The binder covered a mixed patch of helices and loops on a bacterial 4-oxalocrotonate tautomerase. Leucine, phenylalanine, isoleucine and valine side chains gave this surface a hydrophobic character, while charged residues and exposed backbone offered polar partners.

Target sequence: MPLTVIATQGIFTPENEKKVVPELSALMLRLHGLAGNKFMTPVVIGHLNLVSPDLIFSGGTQVSAVFIEWKVPSFGFSSQQILNDYVKEATDIVVQLSNSTLSRKNVFVNVVHAVDGSWGIHGKAYNNVELIEAVKADVAY

Starting minibinder, 63 residues: SRYLKNMKTIKEYKKFWDLWMDLYIEVVKERRGDDRSPLTDEEVAEVNAEALKRAKAILDAEQ

Folding the sequences together gives this model.
Amino acid sequence: MPLTVIATQGIFTPENEKKVVPELSALMLRLHGLAGNKFMTPVVIGHLNLVSPDLIFSGGTQVSAVFIEWKVPSFGFSSQQILNDYVKEATDIVVQLSNSTLSRKNVFVNVVHAVDGSWGIHGKAYNNVELIEAVKADVAY
Amino acid sequence: SRYLKNMKTIKEYKKFWDLWMDLYIEVVKERRGDDRSPLTDEEVAEVNAEALKRAKAILDAEQ
């Protein structure tokens, strides 16, 4: 379940850069009731990509911004309420980690769903039922 | 759903998703029987919506 974060270089302190992916990942697990799940925890993987302040634009105007993209099985974020909760709290997290220098209007969150059967983990392609069975079994692969 | 709007704790989120996951498998079984091949995008949307509808009804009735 990849998390990709793109952010303007310099909006986070070096210490806070290390917290971005862990805190956004922990939020996703919490809102899905999967905190501490032995199967899902290691497959919630992500990275932070830093972009020069000169190279991020909103409608042609240079801005500081954060982009948060999840790639998940089609049941991930599958309630509009859970998605609304994630977007609100994820925005709060990155604004707070920027020491409030990031404007909330420049935080973008989106979710990309995999087609069923196309989720590859440890060399196995999972469908949604197989993923749910693995989550319920609650064992490391 | 009143339950979904009021969820705040790890326990409440877990209860919802555990139930929803059980209902997802149940709805797939009703549609597909023992056929475990991948669902189409349309089937995924329909199964997600039905599982969510059933989960909301059960949880709201327990309040």

All structures and binding effects described here were computed, and only experiments could confirm them.

The binder's second helix supplied most of the starting interface, including the aromatic residues Tyr13, Trp17, Trp20 and Tyr24. The following loop reached the target through Arg36, Pro38 and Leu39, and the third helix through Asn48. Each mutant was made from the best design so far, the incumbent, and compared with it.

## Mutant 1: I25V

As a variant of the starting design, I25V was predicted to be about as effective a binder. Valine is one carbon smaller than isoleucine, but from this spot on the second helix it still reached the target's Ile132, and binder Tyr24 picked up a contact with target Val129. The extra carbon appeared dispensable. The starting design remained the incumbent.

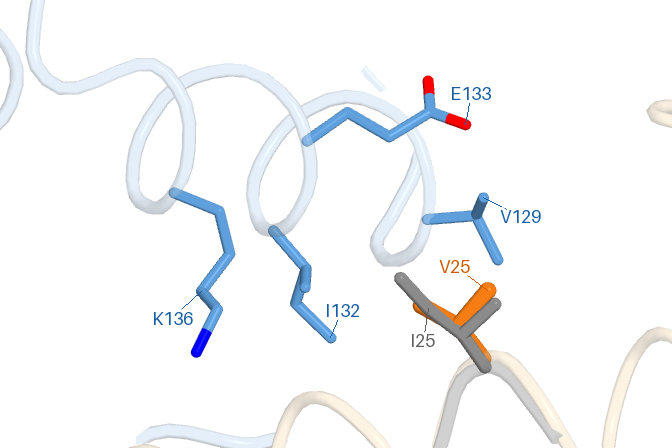
I25V, with the old side chain in gray, the new one in orange, and target residues Val129, Ile132, Glu133 and Lys136 in blue. Each close-up shows one of several predicted models, with close polar atoms joined by dashes; the text follows the consensus of the predictions, so the two can differ.

## Mutant 2: Y24F/L39P

Variant Y24F/L39P behaved in the model as a severely compromised binder. Phenylalanine still lay against target Asn128 and Ile132 but, lacking a hydroxyl, lost the hydrogen bond to Asn128. In the loop, proline has no backbone NH, and the backbone hydrogen bond to target Asp116 disappeared. Nearby, binder Arg36 lost its links to target Asn127 and Glu133, suggesting a wider disturbance of the loop. Either substitution could have contributed.

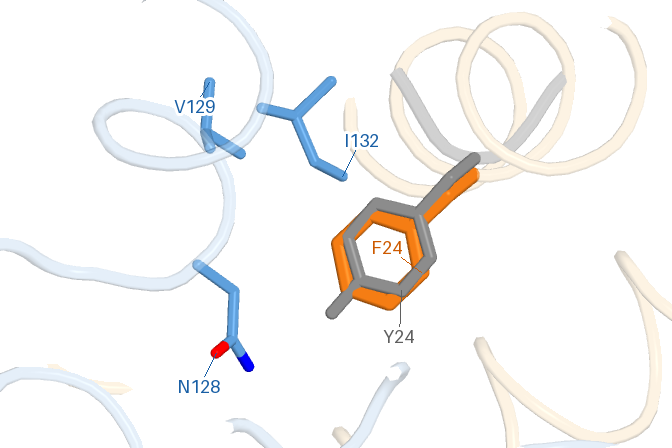
Y24F beside target Asn128, Val129 and Ile132.

## Mutant 3: I10V/Y24T

Set against the incumbent, I10V/Y24T was inferior in predicted binding. Valine preserved the second helix's contact with target Arg30. Threonine still touched target Ile132 but lost both the packing and the hydrogen bond with Asn128. Its short reach was a plausible cause, and new contacts elsewhere did not make up the difference.

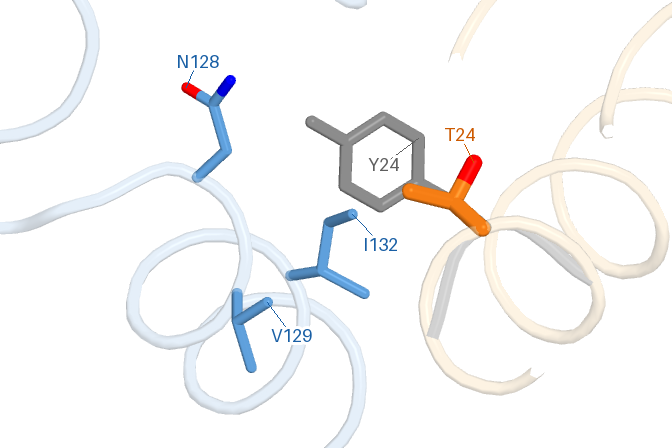
Y24T with target Asn128, Val129 and Ile132.

## Mutant 4: I10L/V44P

The I10L/V44P variant showed reduced binding in the prediction. Leucine kept target Arg30 and added Gly33 and Ala35, while binder position 44 only grazed the target before and after. The contacts did not explain the decline. Proline may have strained the third helix, although it was not tested alone.

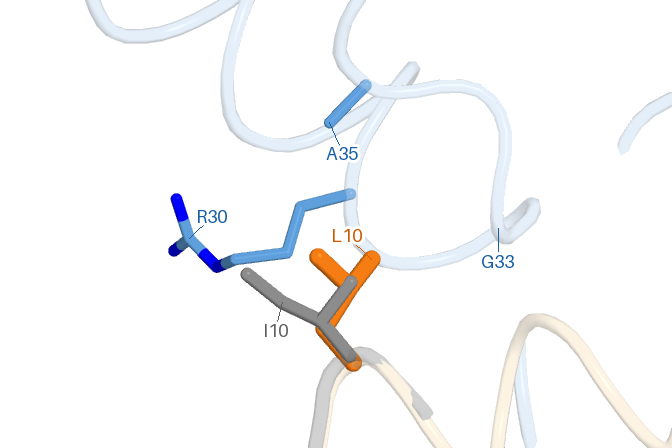
I10L near target Arg30, Gly33 and Ala35.

## Mutant 5: Y24N/R36I

Y24N/R36I was predicted to be a far weaker binder than the incumbent. It replaced the tyrosine that bonded to target Asn128 and the loop arginine that formed a salt bridge with target Glu133. The mutant could not be placed reliably on the target, so its new contacts were unknown.

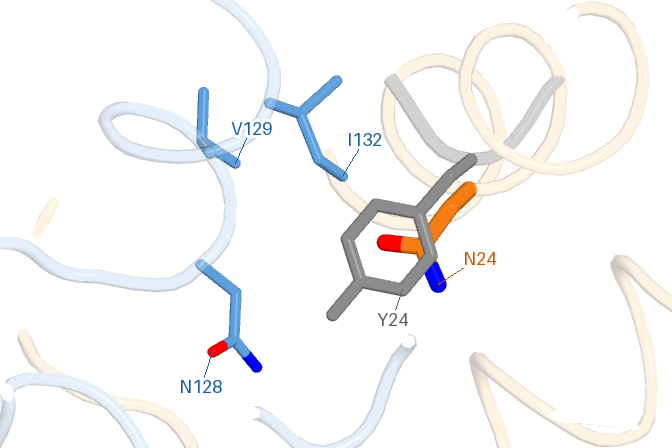
Y24N shown with target Asn128, Val129 and Ile132.

## Mutant 6: Y24H/V28L

Variant Y24H/V28L was modelled as a compromised binder. Histidine retained target Ile132 but no longer engaged Asn128, and binder Trp20 traded target Phe75 for Ser78. One helical turn along, leucine met target Val129 just as valine had. A smaller polar ring seemed a poor stand-in for tyrosine, though a cost from leucine could not be excluded.

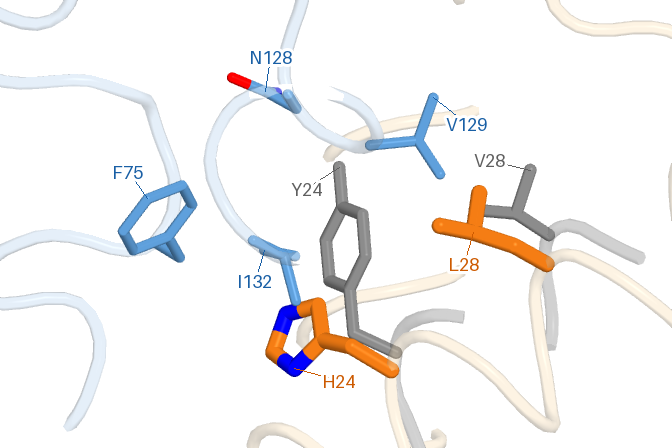
Y24H/V28L with target Phe75, Asn128, Val129 and Ile132.

## Mutant 7: I25M/A49K

When I25M/A49K was compared with the incumbent, its computed binding was essentially indistinguishable. The longer methionine touched target Val129 and Glu133 as well as Ile132, while position 49 on the binder's third helix made no lasting contact as either residue. Touching more of the target brought no evident benefit, and neither substitution was kept.

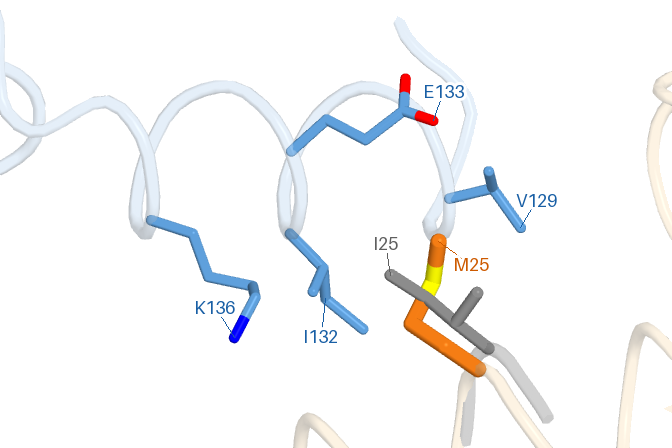
I25M among target Val129, Ile132, Glu133 and Lys136.

## Mutant 8: I10Q/I25V

The I10Q/I25V variant showed improved predicted binding and became the incumbent. Where isoleucine had rested on target Arg30, glutamine lay against Gly33 and Ala35 and hydrogen-bonded to the Gly33 backbone. Binder Val25 kept target Ile132. Elsewhere, binder Trp20 and Asn48 gained contacts with target Ser78, while binder Tyr13 let go of target Ile82 and Asp85.

Because I25V alone had changed little, glutamine was the likely source of the gain. Its flexible side chain and terminal amide suit a loop with exposed backbone.

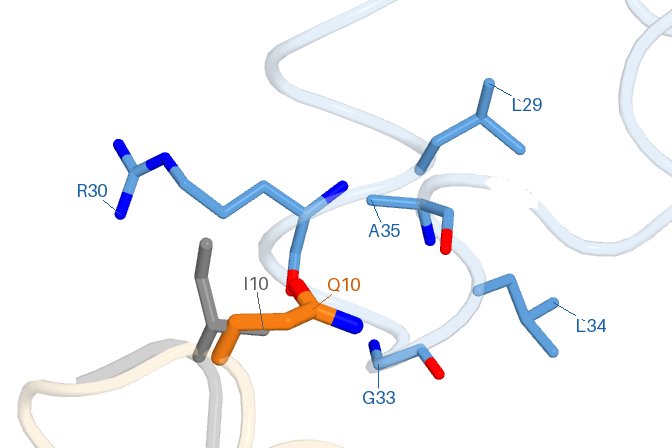
I10Q beside target Leu29, Arg30, Gly33, Leu34 and Ala35.

## Mutant 9: D41N

As a variant of the new incumbent, D41N was expected to bind about equally well. Both aspartate and asparagine merely brushed target Val115 from the third helix, so the charge at this peripheral position seemed to matter little. The substitution was not retained.

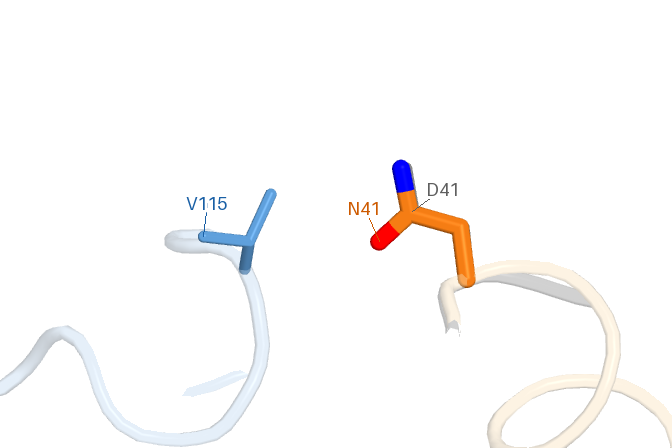
D41N near target Val115.

## Mutant 10: Y13H/D18L

Variant Y13H/D18L behaved as a poorer binder in the calculation. On the second helix, histidine stayed against target Leu31 and added a hydrogen bond to its backbone, while leucine gave up aspartate's glancing contact with target Lys136. Binder Met21 also lost touch with that lysine. Removing a negative charge near it may have hurt, as may shrinking the aromatic ring, but the two effects could not be separated.

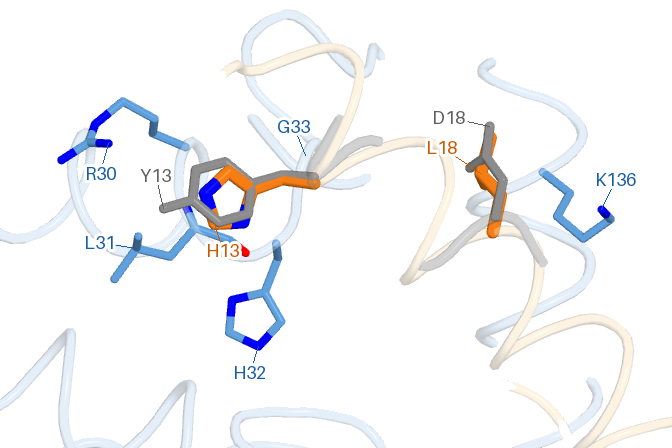
Y13H/D18L with target Arg30, Leu31, His32, Gly33 and Lys136.

## Mutant 11: W20F

Set against the incumbent, W20F had superior predicted binding, and it was carried forward. Tryptophan had touched target Phe75 and Ser78, whereas phenylalanine kept only Phe75. Around it, binder Tyr24 gained contact with target Phe75, binder Val44 settled against target Ser74, and binder Asn48 moved its hydrogen bond from the backbone of target Ser78 to that of Ser74. Some other contacts were lost, but the smaller ring may have let both helices seat better around this target loop.

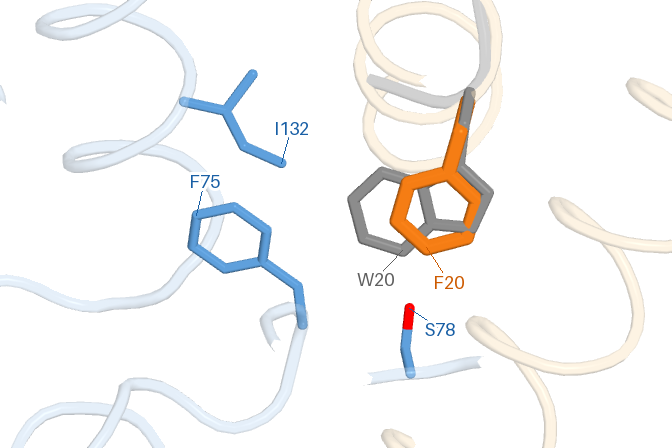
W20F with target Phe75, Ser78 and Ile132.

## Mutant 12: F20M/R36I

The F20M/R36I variant showed roughly unchanged binding in the model, so the incumbent stayed. Methionine maintained the hydrophobic contact with target Phe75. Isoleucine lost the salt bridge to target Glu133 but preserved the backbone hydrogen bond to Asn127. The bridge thus looked dispensable here, although renewed contacts from binder Tyr13 to target Ile82 and Asp85 may have masked a cost.

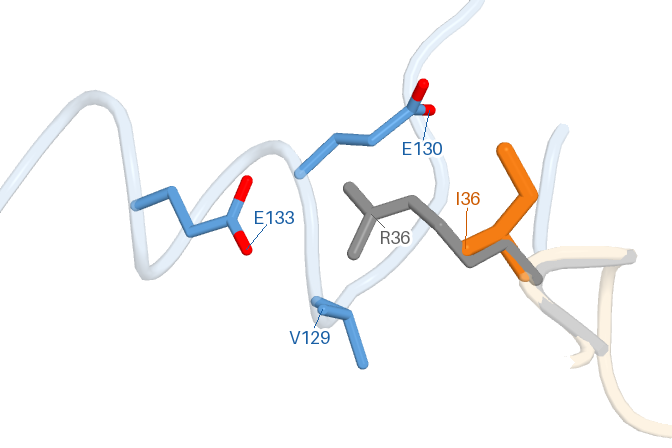
R36I near target Val129, Glu130 and Glu133.

## Mutant 13: L4F

L4F was predicted to be about as effective a binder as the incumbent and was not kept. Either residue on the first helix leaned against target Gln81 and hydrogen-bonded to it through the binder's backbone. Such a bond needs no particular side chain, and the ring found no additional partner.

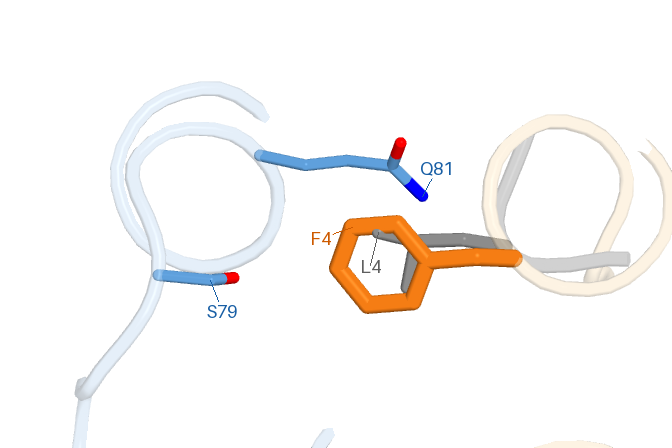
L4F beside target Ser79 and Gln81.

## Mutant 14: K5N/Q10M

Variant K5N/Q10M behaved in the prediction as a near equivalent of the incumbent, which remained in place. Position 5 on the binder's first helix only skimmed target Gln81 in both forms. Methionine lost the hydrogen bond to target Gly33 but spread over Gly33, Leu34 and Ala35, suggesting that broader packing on this loop could stand in for the polar bond.

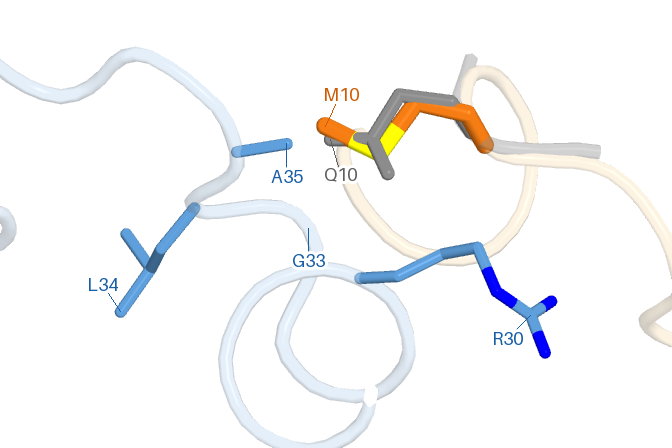
Q10M with target Arg30, Gly33, Leu34 and Ala35.

## Mutant 15: Y13F/L39R

Compared with the incumbent, Y13F/L39R was far inferior in computed binding. Phenylalanine still met target Leu31, and arginine kept the backbone hydrogen bond to target Asp116 while adding a salt bridge. These local contacts did not account for the drop. Farther away, binder Met21 and Val44 lost target Phe75 and Ser74, respectively, hinting at a shift in seating that could not be assigned to either substitution.

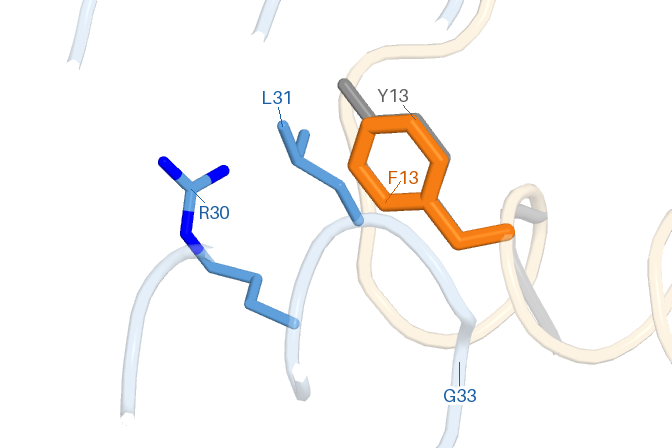
Y13F near target Arg30, Leu31 and Gly33.

## Mutant 16: Y24S/L52Y

The Y24S/L52Y variant showed greatly reduced predicted binding. Binder Tyr24 had spanned target Phe75, Asn128 and Ile132 and hydrogen-bonded to Asn128, whereas serine scarcely reached Ile132. On the third helix, the new tyrosine touched target Ser79 as leucine had. The space vacated at binder position 24 was the likelier cause.

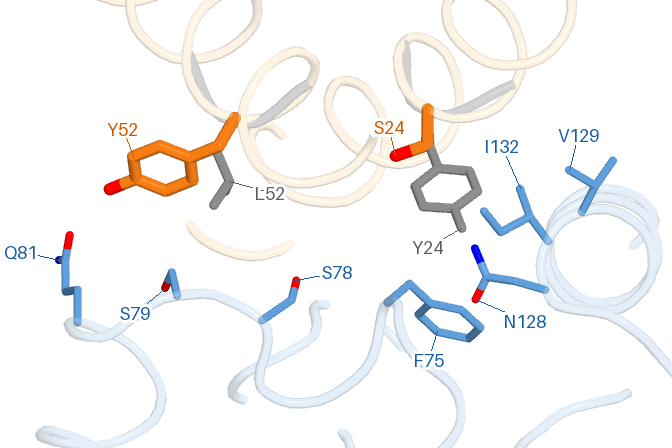
Y24S/L52Y with target Phe75, Ser78, Ser79, Gln81, Asn128, Val129 and Ile132.

## The final design

The best design was mutant 11, carrying I10Q/W20F/I25V, and it was predicted to bind far better than the start, with a confidently modelled interface.

Final sequence: SRYLKNMKTQKEYKKFWDLFMDLYVEVVKERRGDDRSPLTDEEVAEVNAEALKRAKAILDAEQ

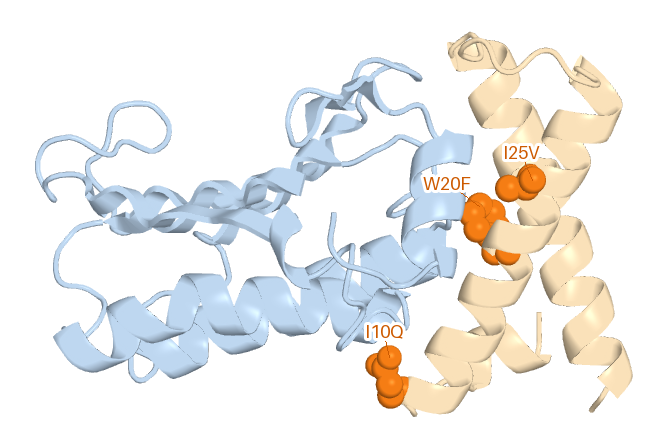
The final complex, with the target in pale blue, the binder in pale orange, and side chains that differ from the start as orange spheres.

## What this target wants

The predictions favored a hydrophobic helical face with well-placed polar groups. Binder Phe20, Met21, Tyr24, Val25 and Val28 covered the target surface around Phe75, Val129 and Ile132. At binder position 20, phenylalanine did better than tryptophan and methionine appeared acceptable, while position 25 tolerated valine, isoleucine or methionine. Tyrosine was the safest choice at position 24, offering both a ring and a hydroxyl for target Asn128. Every mutant replacing it fared worse, although each carried a second substitution.

At binder position 10, the predictions favored a long, flexible residue, glutamine or methionine, against the target's Gly33 loop. Binder Trp17, Asp22 and Asn48 made polar links to target Leu31, Lys136 and Ser74, respectively, but were never varied. The binder's loop held target Asn127 and Asp116 through the backbone of Arg36 and Leu39.

With the caution due to paired substitutions, the predictions argued for keeping binder Tyr13, Asp18 and Leu39, and against shrinking Tyr24 or introducing proline at positions 39 and 44. They also gave no reason to count on an extra hydrogen bond or salt bridge when the surrounding packing was lost.